Mutating a minibinder against a dienelactone hydrolase domain-containing protein

The target is a dienelactone hydrolase domain-containing protein from Alphaproteobacteria.

Target sequence: MGEFIEIAAKGGAFQAFLSLPAAGTGPGVVVLPEIYNVNDWVRAVCDLYSEAGYVALAPDVFWRHEPNLYMAYNPENQQRGRKLATELDTELALDDLDACFSFLRKSSHTNGKVGVVGYCLGGQLAYLSATRRNPDASSVYYGTRIQHHVHEARTIRCPTDIHFGELDQSVPVSAAAEIEAVTKDMPHVSVYVYEQAPHAFGRFGHPPYRPGASGLALQRTHDLFSKALR

Starting binder sequence: MKKKKLKKIIKKLMKLQKKNGKNKKTYSKLEAIYDLLYKIFKDDGKEVGIFFFETSDGKLTLIIFTGKKREKFEVDKDD

This is the structural model for those sequences.
């Protein structure tokens, strides 16, 4: 059961969905949304992590354009979300993510450890946070545009899992091989390709969800966070 | 009855997870089990989510939600 809270940032403040575990405390996890922002699906993801014992936080990633934007899954919102994603200032988005990390690290609800998991656009930001910022772990789901940032994988310091769908038409699976090649001597970085999985295979309850691929990826994410954040 | 079947499935997930090195056959079996769980718990028009993890206290936990309904199944690792 979660609620929106306000996170202070340079130039303003943004809303973030906070879901606490039953014990009231646990490691922090930032859940970075798809292009549809913090919709009911992302809130369900937060509740899933809080059920697993994490303090889950999902930020409004588009607040600098339009605060509190809610986008249900439909073609009009897909078009709008894609446009917003192309207009997003990546470094400012990462600064907002750093504000989420700082909030969680300082919270009495956490042990000071913070991981990040992200899907699609959020996958891009989870990847770039691992290459440019300092989370304690990162789990990247079909991160858009990460094929343009392959060389940055060499800077990843935290344990990081990168999940690709074999049939993904938005994120070319060739990027998986490229990232794997530049990280072959980095045992803390793992790249996974899920056979027959399309873009957004992890979106449970909505097309194009693939329960097998999603379940395995979630298991790998939990294993990653359990080792890195506890 | 349904709980007994789920206990067997949870134990199988644990065994396959322990073999989760780099064996693609093991990954295919894991994926097949998650597909099976989805089929068992699928309800027309409702979201289904499946999450399996081991807690630090050694419990194997499977969470399945269908729409707003959540079902949590726990089995001791050594049971």
């Amino acid at each position: 059961m979660g609620e929106f809270i306000e996170i202070a940032a340079k130039g303003g403040a943004f809303q973030a969905f906070l879901s606490l575990p039953a014990a009231g405390t646990g490691p922090g996890v930032v859940v970075l949304p798809e292009i549809y922002n913090v919709n009911d699906w992302v809130r369900a993801v937060c509740d899933l992590y809080s059920e697993a014992g994490y303090v889950a936080l999902a930020p409004d990633v588009f607040w600098r354009h339009e605060p509190n934007l809610y986008m249900a899954y439909n073609p009009e919102n897909q078009q709008r979300g894609r446009k917003l994603a192309t207009e997003l200032d990546t470094e400012l988005a990462l600064d907002d993510l750093d504000a989420c990390f700082s909030f969680l690290r300082k919270s009495s609800h956490t042990n000071g450890k913070v991981g990040v998991v992200g899907y699609c656009l959020g996958g891009q930001l989870a990847y770039l946070s691992a290459t440019r910022r300092n989370p304690d772990a990162s789990s990247v789901y079909y991160g858009t545009r990460i094929q343009h940032h392959v060389h940055e994988a060499r800077t990843i310091r935290c344990p990081t899992d990168i999940h690709f769908g074999e049939l993904d038409q938005s994120v070319p699976v060739s990027a998986a091989a490229e990232i794997e090649a530049v990280t072959k001597d980095m045992p803390h970085v793992s790249v996974y390709v899920y056979e027959q999985a399309p873009h957004a295979f992890g979106r449970f309850g909505h097309p194009p969800y693939r329960p097998g691929a999603s379940g395995l990826a979630l298991q790998r994410t939990h294993d990653l966070f359990s080792k890195a954040l506890r | 009855m349904k709980k007994k079947k789920l206990k067997k499935i949870i134990k199988k997930l644990m065994k396959l997870q322990k073999k989760n090195g780099k064996n693609k056959k093991t990954y295919s079996k894991l994926e097949a089990i998650y597909d099976l769980l989805y089929k068992i718990f699928k309800d027309d028009g409702k979201e289904v989510g499946i999450f399996f993890f081991e807690t630090s206290d050694g419990k194997l936990t499977l969470i399945i939600f269908t729409g707003k309904k959540r079902e949590k199944f726990e089995v001791d690792k050594d049971d």

All structures and outcomes here are computed predictions, and none has been tested in the laboratory.

Candidate 1 carries Y34F. In the binder's second helix, Y34 rests against target G212 and G215 and hydrogen-bonds to Q219. What binding is expected relative to the starting design?

Result: Likely comparable, so the starting design stays. F34 lies against target G215 and L216. The hydroxyl's hydrogen bond is gone, which suggests that the ring matters more.

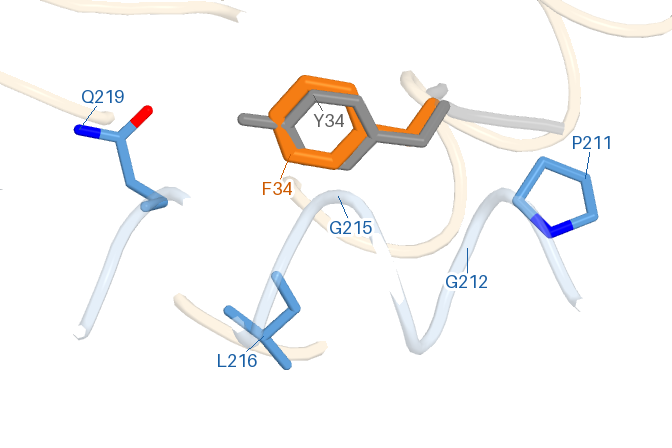
Y34F near target G212, G215, L216 and Q219, with the old side chain gray, the new one orange and target residues blue. Here and below, any dashes link polar atoms that lie close in one sampled model; only those that persist from model to model count as bonds in the text.

Candidate 2 carries V48E. In the binder's first strand, V48 only grazes target F204, G205 and Y209. Is the predicted effect on affinity positive, negative or null?

Result: Negative, and V48 stays. No reliable bound arrangement emerges, so contacts cannot explain the loss. Glutamate may support the strand less well than valine.

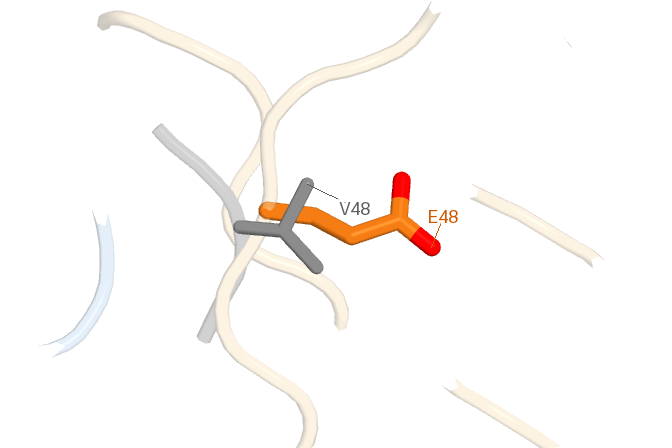
Close-up of V48E, with no target residue near enough to be drawn.

Candidate 3 carries E47Q. The binder's loop residue E47 touches target G205 and H206 and hydrogen-bonds to the latter. Would the mutation make the binder better?

Result: Probably not; predicted binding looks unchanged, and E47 stays. Q47 keeps only the contact with target G205, so the charge and the bond to H206 seem dispensable.

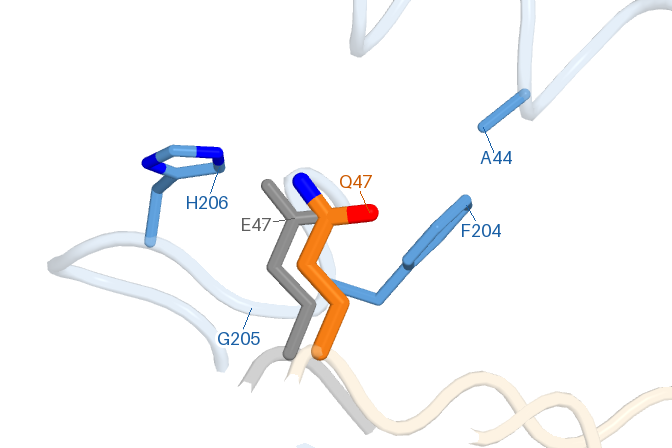
E47Q beside target F204, G205 and H206.

Candidate 4 carries S28R. In the binder's second helix, S28 makes no lasting contact with the target. With arginine there, how would the binder fare against the best design so far?

Result: Likely better, and S28R is carried forward. R28 forms a salt bridge with target E195. The long, positive side chain probably helps by reaching a charge that serine cannot.

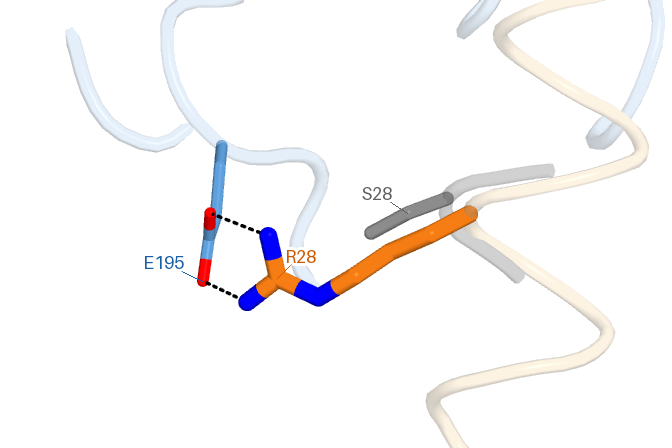
S28R beside target E195.

Candidate 5 carries F65K. In the binder's second strand, F65 leans on target L48. How would the mutation change engagement with the target?

Result: Modelled engagement is about the same, and F65 stays. K65 finds no steady partner on the target, so the phenylalanine's hydrophobic contact appears to contribute little.

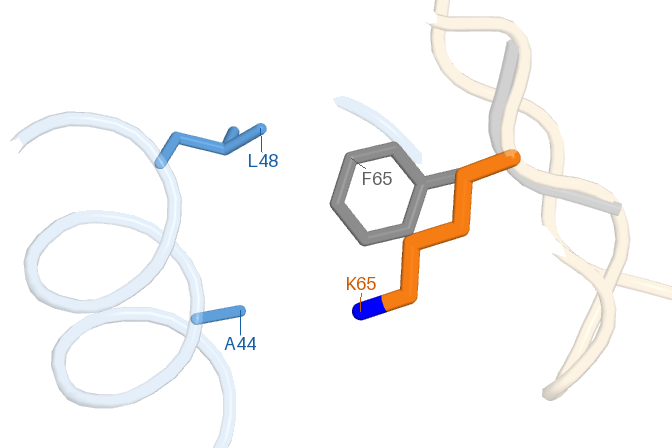
F65K beside target A44 and L48.

Candidate 6 carries Y34Q. Binder Y34 currently touches target G215 and hydrogen-bonds to Q219. If the budget covers only mutations expected to improve binding, does this one qualify?

Result: It does not; predicted binding goes down, and Y34 stays. Q34 still touches target G215 and bonds to the backbone of L216, while binder E31 loses contact with that leucine. A flexible polar chain seems a poor substitute for a flat ring over the backbone that glycine leaves exposed.

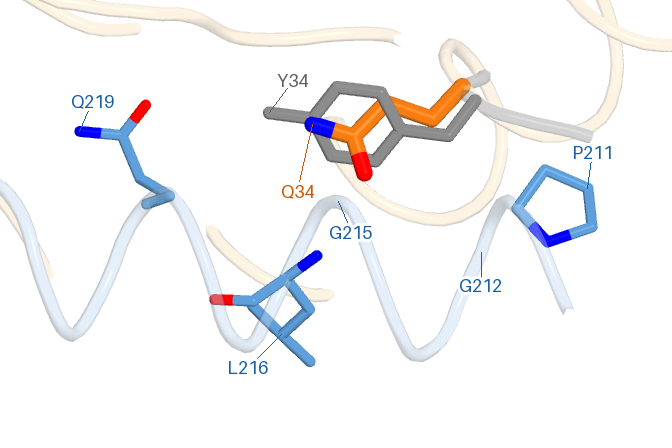
Y34Q among target G212, G215, L216 and Q219.

Candidate 7 carries E31D. In the binder's second helix, E31 lies against target G212 and L216. What binding is expected relative to the best design so far?

Result: Likely comparable, so E31 stays. D31 makes a salt bridge with target R210, but binder Y34 and D35 lose their hydrogen bonds to target Q219 and the G212 backbone, respectively. The gains and losses may cancel.

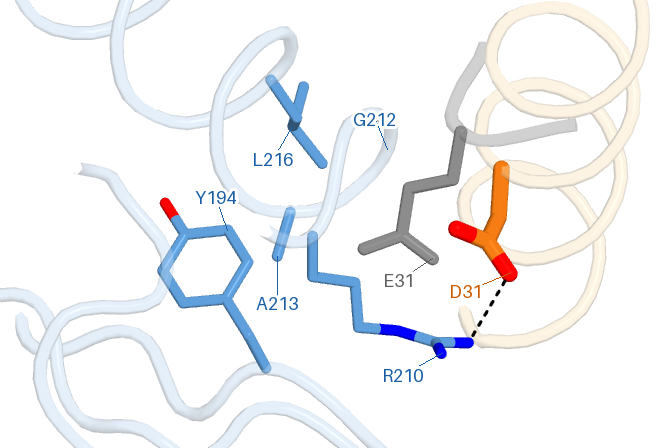
E31D near target R210, G212 and L216.

Candidate 8 carries G49L. In the binder's first strand, G49 has only faint contact with target F204 and Y209. Is the computed effect on affinity positive, negative or null?

Result: Negative, so the mutation is dropped. L49 reaches target L48 and F204, but neighboring binder I50 loses its backbone hydrogen bond to target Y209. Leucine may be bulky enough to push the strand out of position.

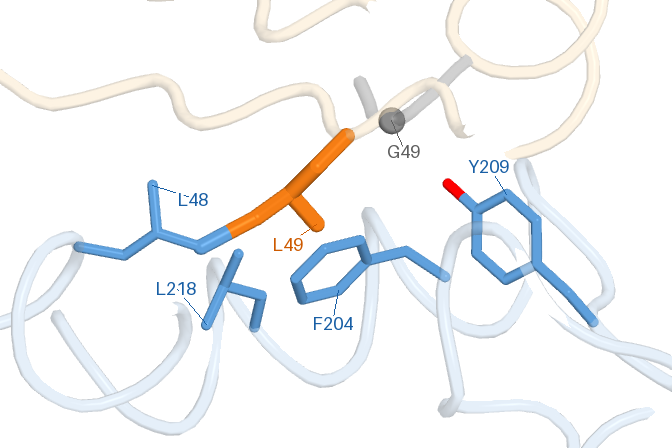
G49L among target L48, F204, Y209 and L218.

Candidate 9 carries F51S. In the binder's first strand, F51 sits against the hydrophobic target residues L48, F204 and L218. Would serine make the binder better?

Result: Probably, yes, and F51S joins S28R. S51 hydrogen-bonds to target H222. Elsewhere, binder Y27 bonds to target R220, and binder Y34 and F52 gain contacts with target L216 and Q219, respectively. Some interactions disappear, including the salt bridge from binder K72 to target E51. A small polar residue may let the binder settle more favorably than the large ring does.

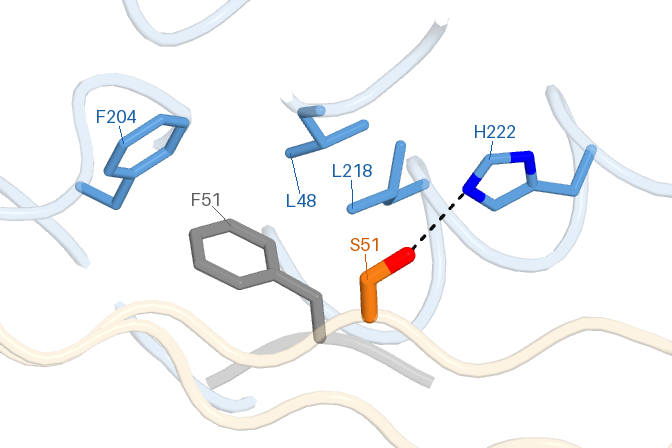
F51S among target L48, F204, L218 and H222.

Candidate 10 carries F52Y and R70T. Binder F52, in the first strand, rests on target Q219, while binder R70, in the third, only brushes target D47 and E51. With both mutations, how would the binder fare against the best design so far?

Result: Likely far worse, and the pair is dropped. Y52 still rests on target Q219. T70 touches and hydrogen-bonds to target E51, which also regains its salt bridge with binder K72. These contacts do not explain the decline, and this candidate cannot assign it to either mutation.

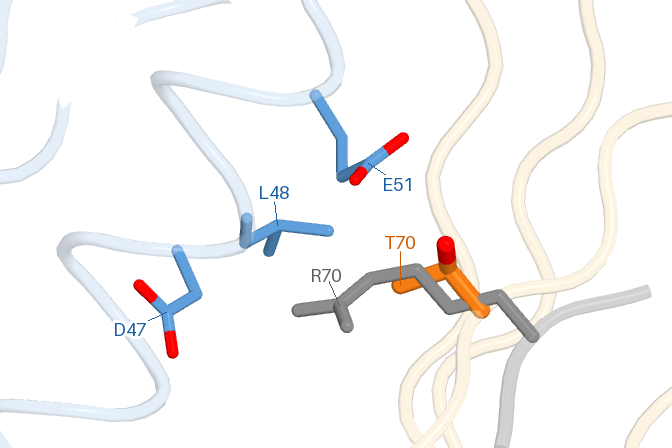
R70T near target D47, L48 and E51.

Candidate 11 carries Y34L. Binder Y34 now covers target G212, G215, L216 and Q219, with a hydrogen bond to the last. How would leucine change engagement with the target?

Result: It greatly weakens modelled engagement, and Y34 stays. L34 touches only the two glycines, and binder Y27 loses its hold on target R220. With phenylalanine tolerated and both glutamine and leucine disfavored, the position appears to need an aromatic face, beyond simple hydrophobicity.

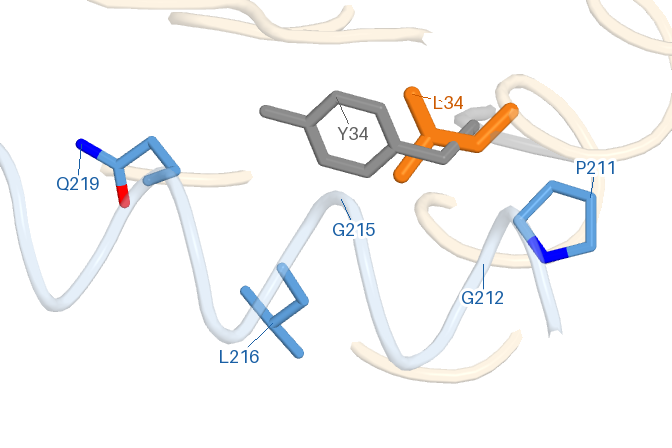
Y34L among target G212, G215, L216 and Q219.

Candidate 12 carries G49A and F52Y. Binder G49 skims target F204 and Y209, and binder F52 contacts target Q219. Does the pair earn a place in a budget reserved for predicted gains?

Result: It does; predicted binding rises sharply, and both mutations are carried forward. A49 nestles against target F204, Y52 remains on target Q219, and binder E47 regains its bond to target H206. A methyl group may fill space too tight for leucine, but neither mutation is tested alone, so the credit belongs to the pair.

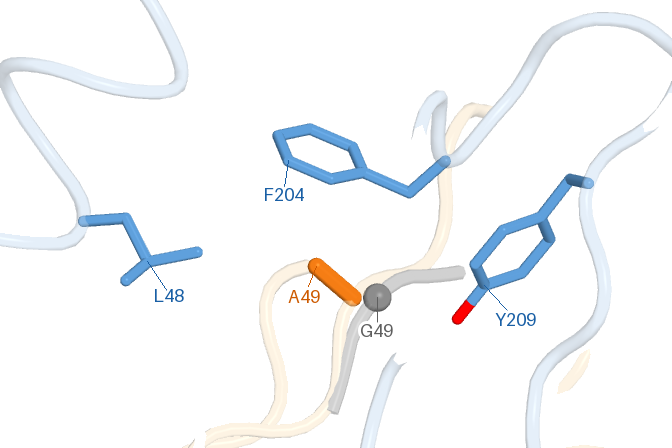
G49A near target L48, F204 and Y209.

Candidate 13 carries Y27S. In the binder's second helix, Y27 lies along target L216 and R220. How is binding expected to compare with the best design so far?

Result: Likely comparable, and Y27 stays. S27 hydrogen-bonds to target R220, as does the backbone of binder G21, while binder K22 meets target Y192. These additions may offset the loss of the ring.

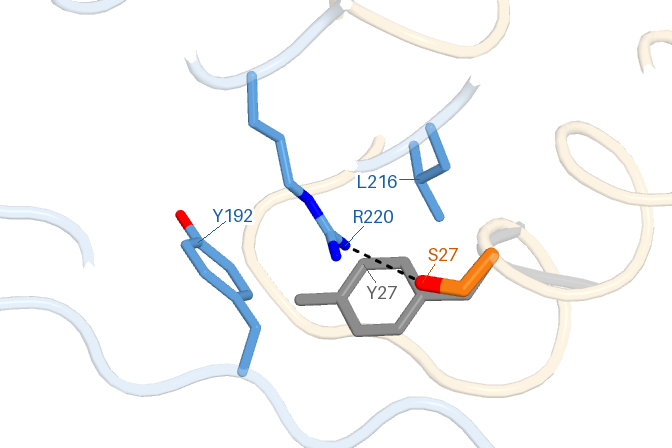
Y27S near target Y192, L216 and R220.

Candidate 14 carries D76G. In the binder's third strand, D76 has no persistent contact with the target. Is the predicted effect on affinity positive, negative or null?

Result: Strongly negative, and D76 stays. G76 has no steady target contact either, yet binder E31, Y34 and E47 lose interactions with target A213, Q219 and H206, respectively. The cause is probably indirect: flexible glycine may loosen the strand and the fold it supports.

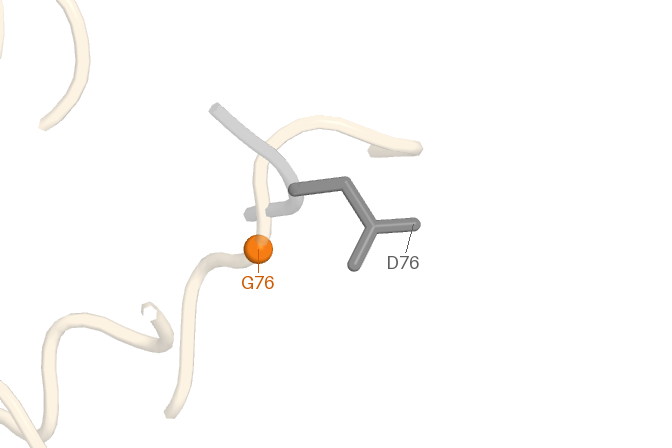
Close-up of D76G, with no target residue near enough to be drawn.

Candidate 15 carries R70T alone. In the best design so far, binder R70 forms a salt bridge with target D47. Would threonine make the binder better?

Result: Probably not; predicted binding looks worse, and R70 stays. T70 touches target E51, and binder F65 gains contacts with target A44 and D47, but the salt bridge is gone. A long, positive side chain seems to suit this acidic patch better. R70T may therefore also account for some of the decline in candidate 10.

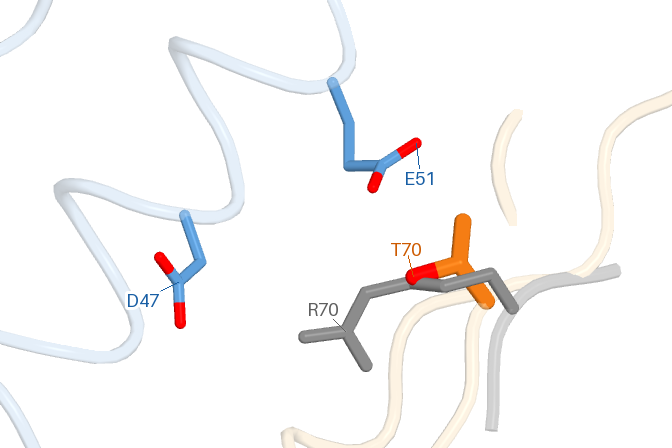
R70T beside target D47 and E51.

The best design overall is candidate 12, which carries S28R, G49A, F51S and F52Y and is predicted to bind far better than the start, with a confidently modelled interface.

Final binder sequence: MKKKKLKKIIKKLMKLQKKNGKNKKTYRKLEAIYDLLYKIFKDDGKEVAISYFETSDGKLTLIIFTGKKREKFEVDKDD

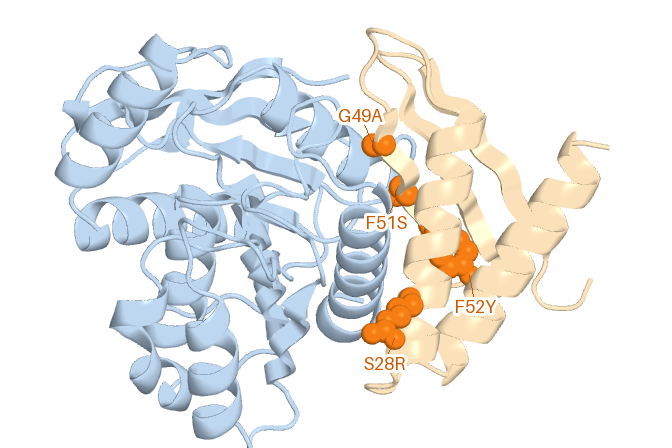
The final complex, with the target pale blue, the binder pale orange and side chains that differ from the start as orange spheres.

The predictions favor a binder that meets this target with both its second helix and its sheet. On the helix, they favor an aromatic ring at position 34, lying over target G212, G215 and L216, and arginine at 28 to reach target E195. On the sheet, they favor a small polar serine at 51 facing target H222, and arginine at 70 facing target D47. Alanine at 49, against target F204, and tyrosine at 52, against target Q219, are favored as a pair.

Binder positions 27, 31, 47 and 65 each tolerate the one substitution tried. The predictions argue against a nonaromatic residue at 34, glutamate at 48, leucine's bulk at 49, threonine at 70 and glycine at 76, even though that last position makes no steady contact with the target.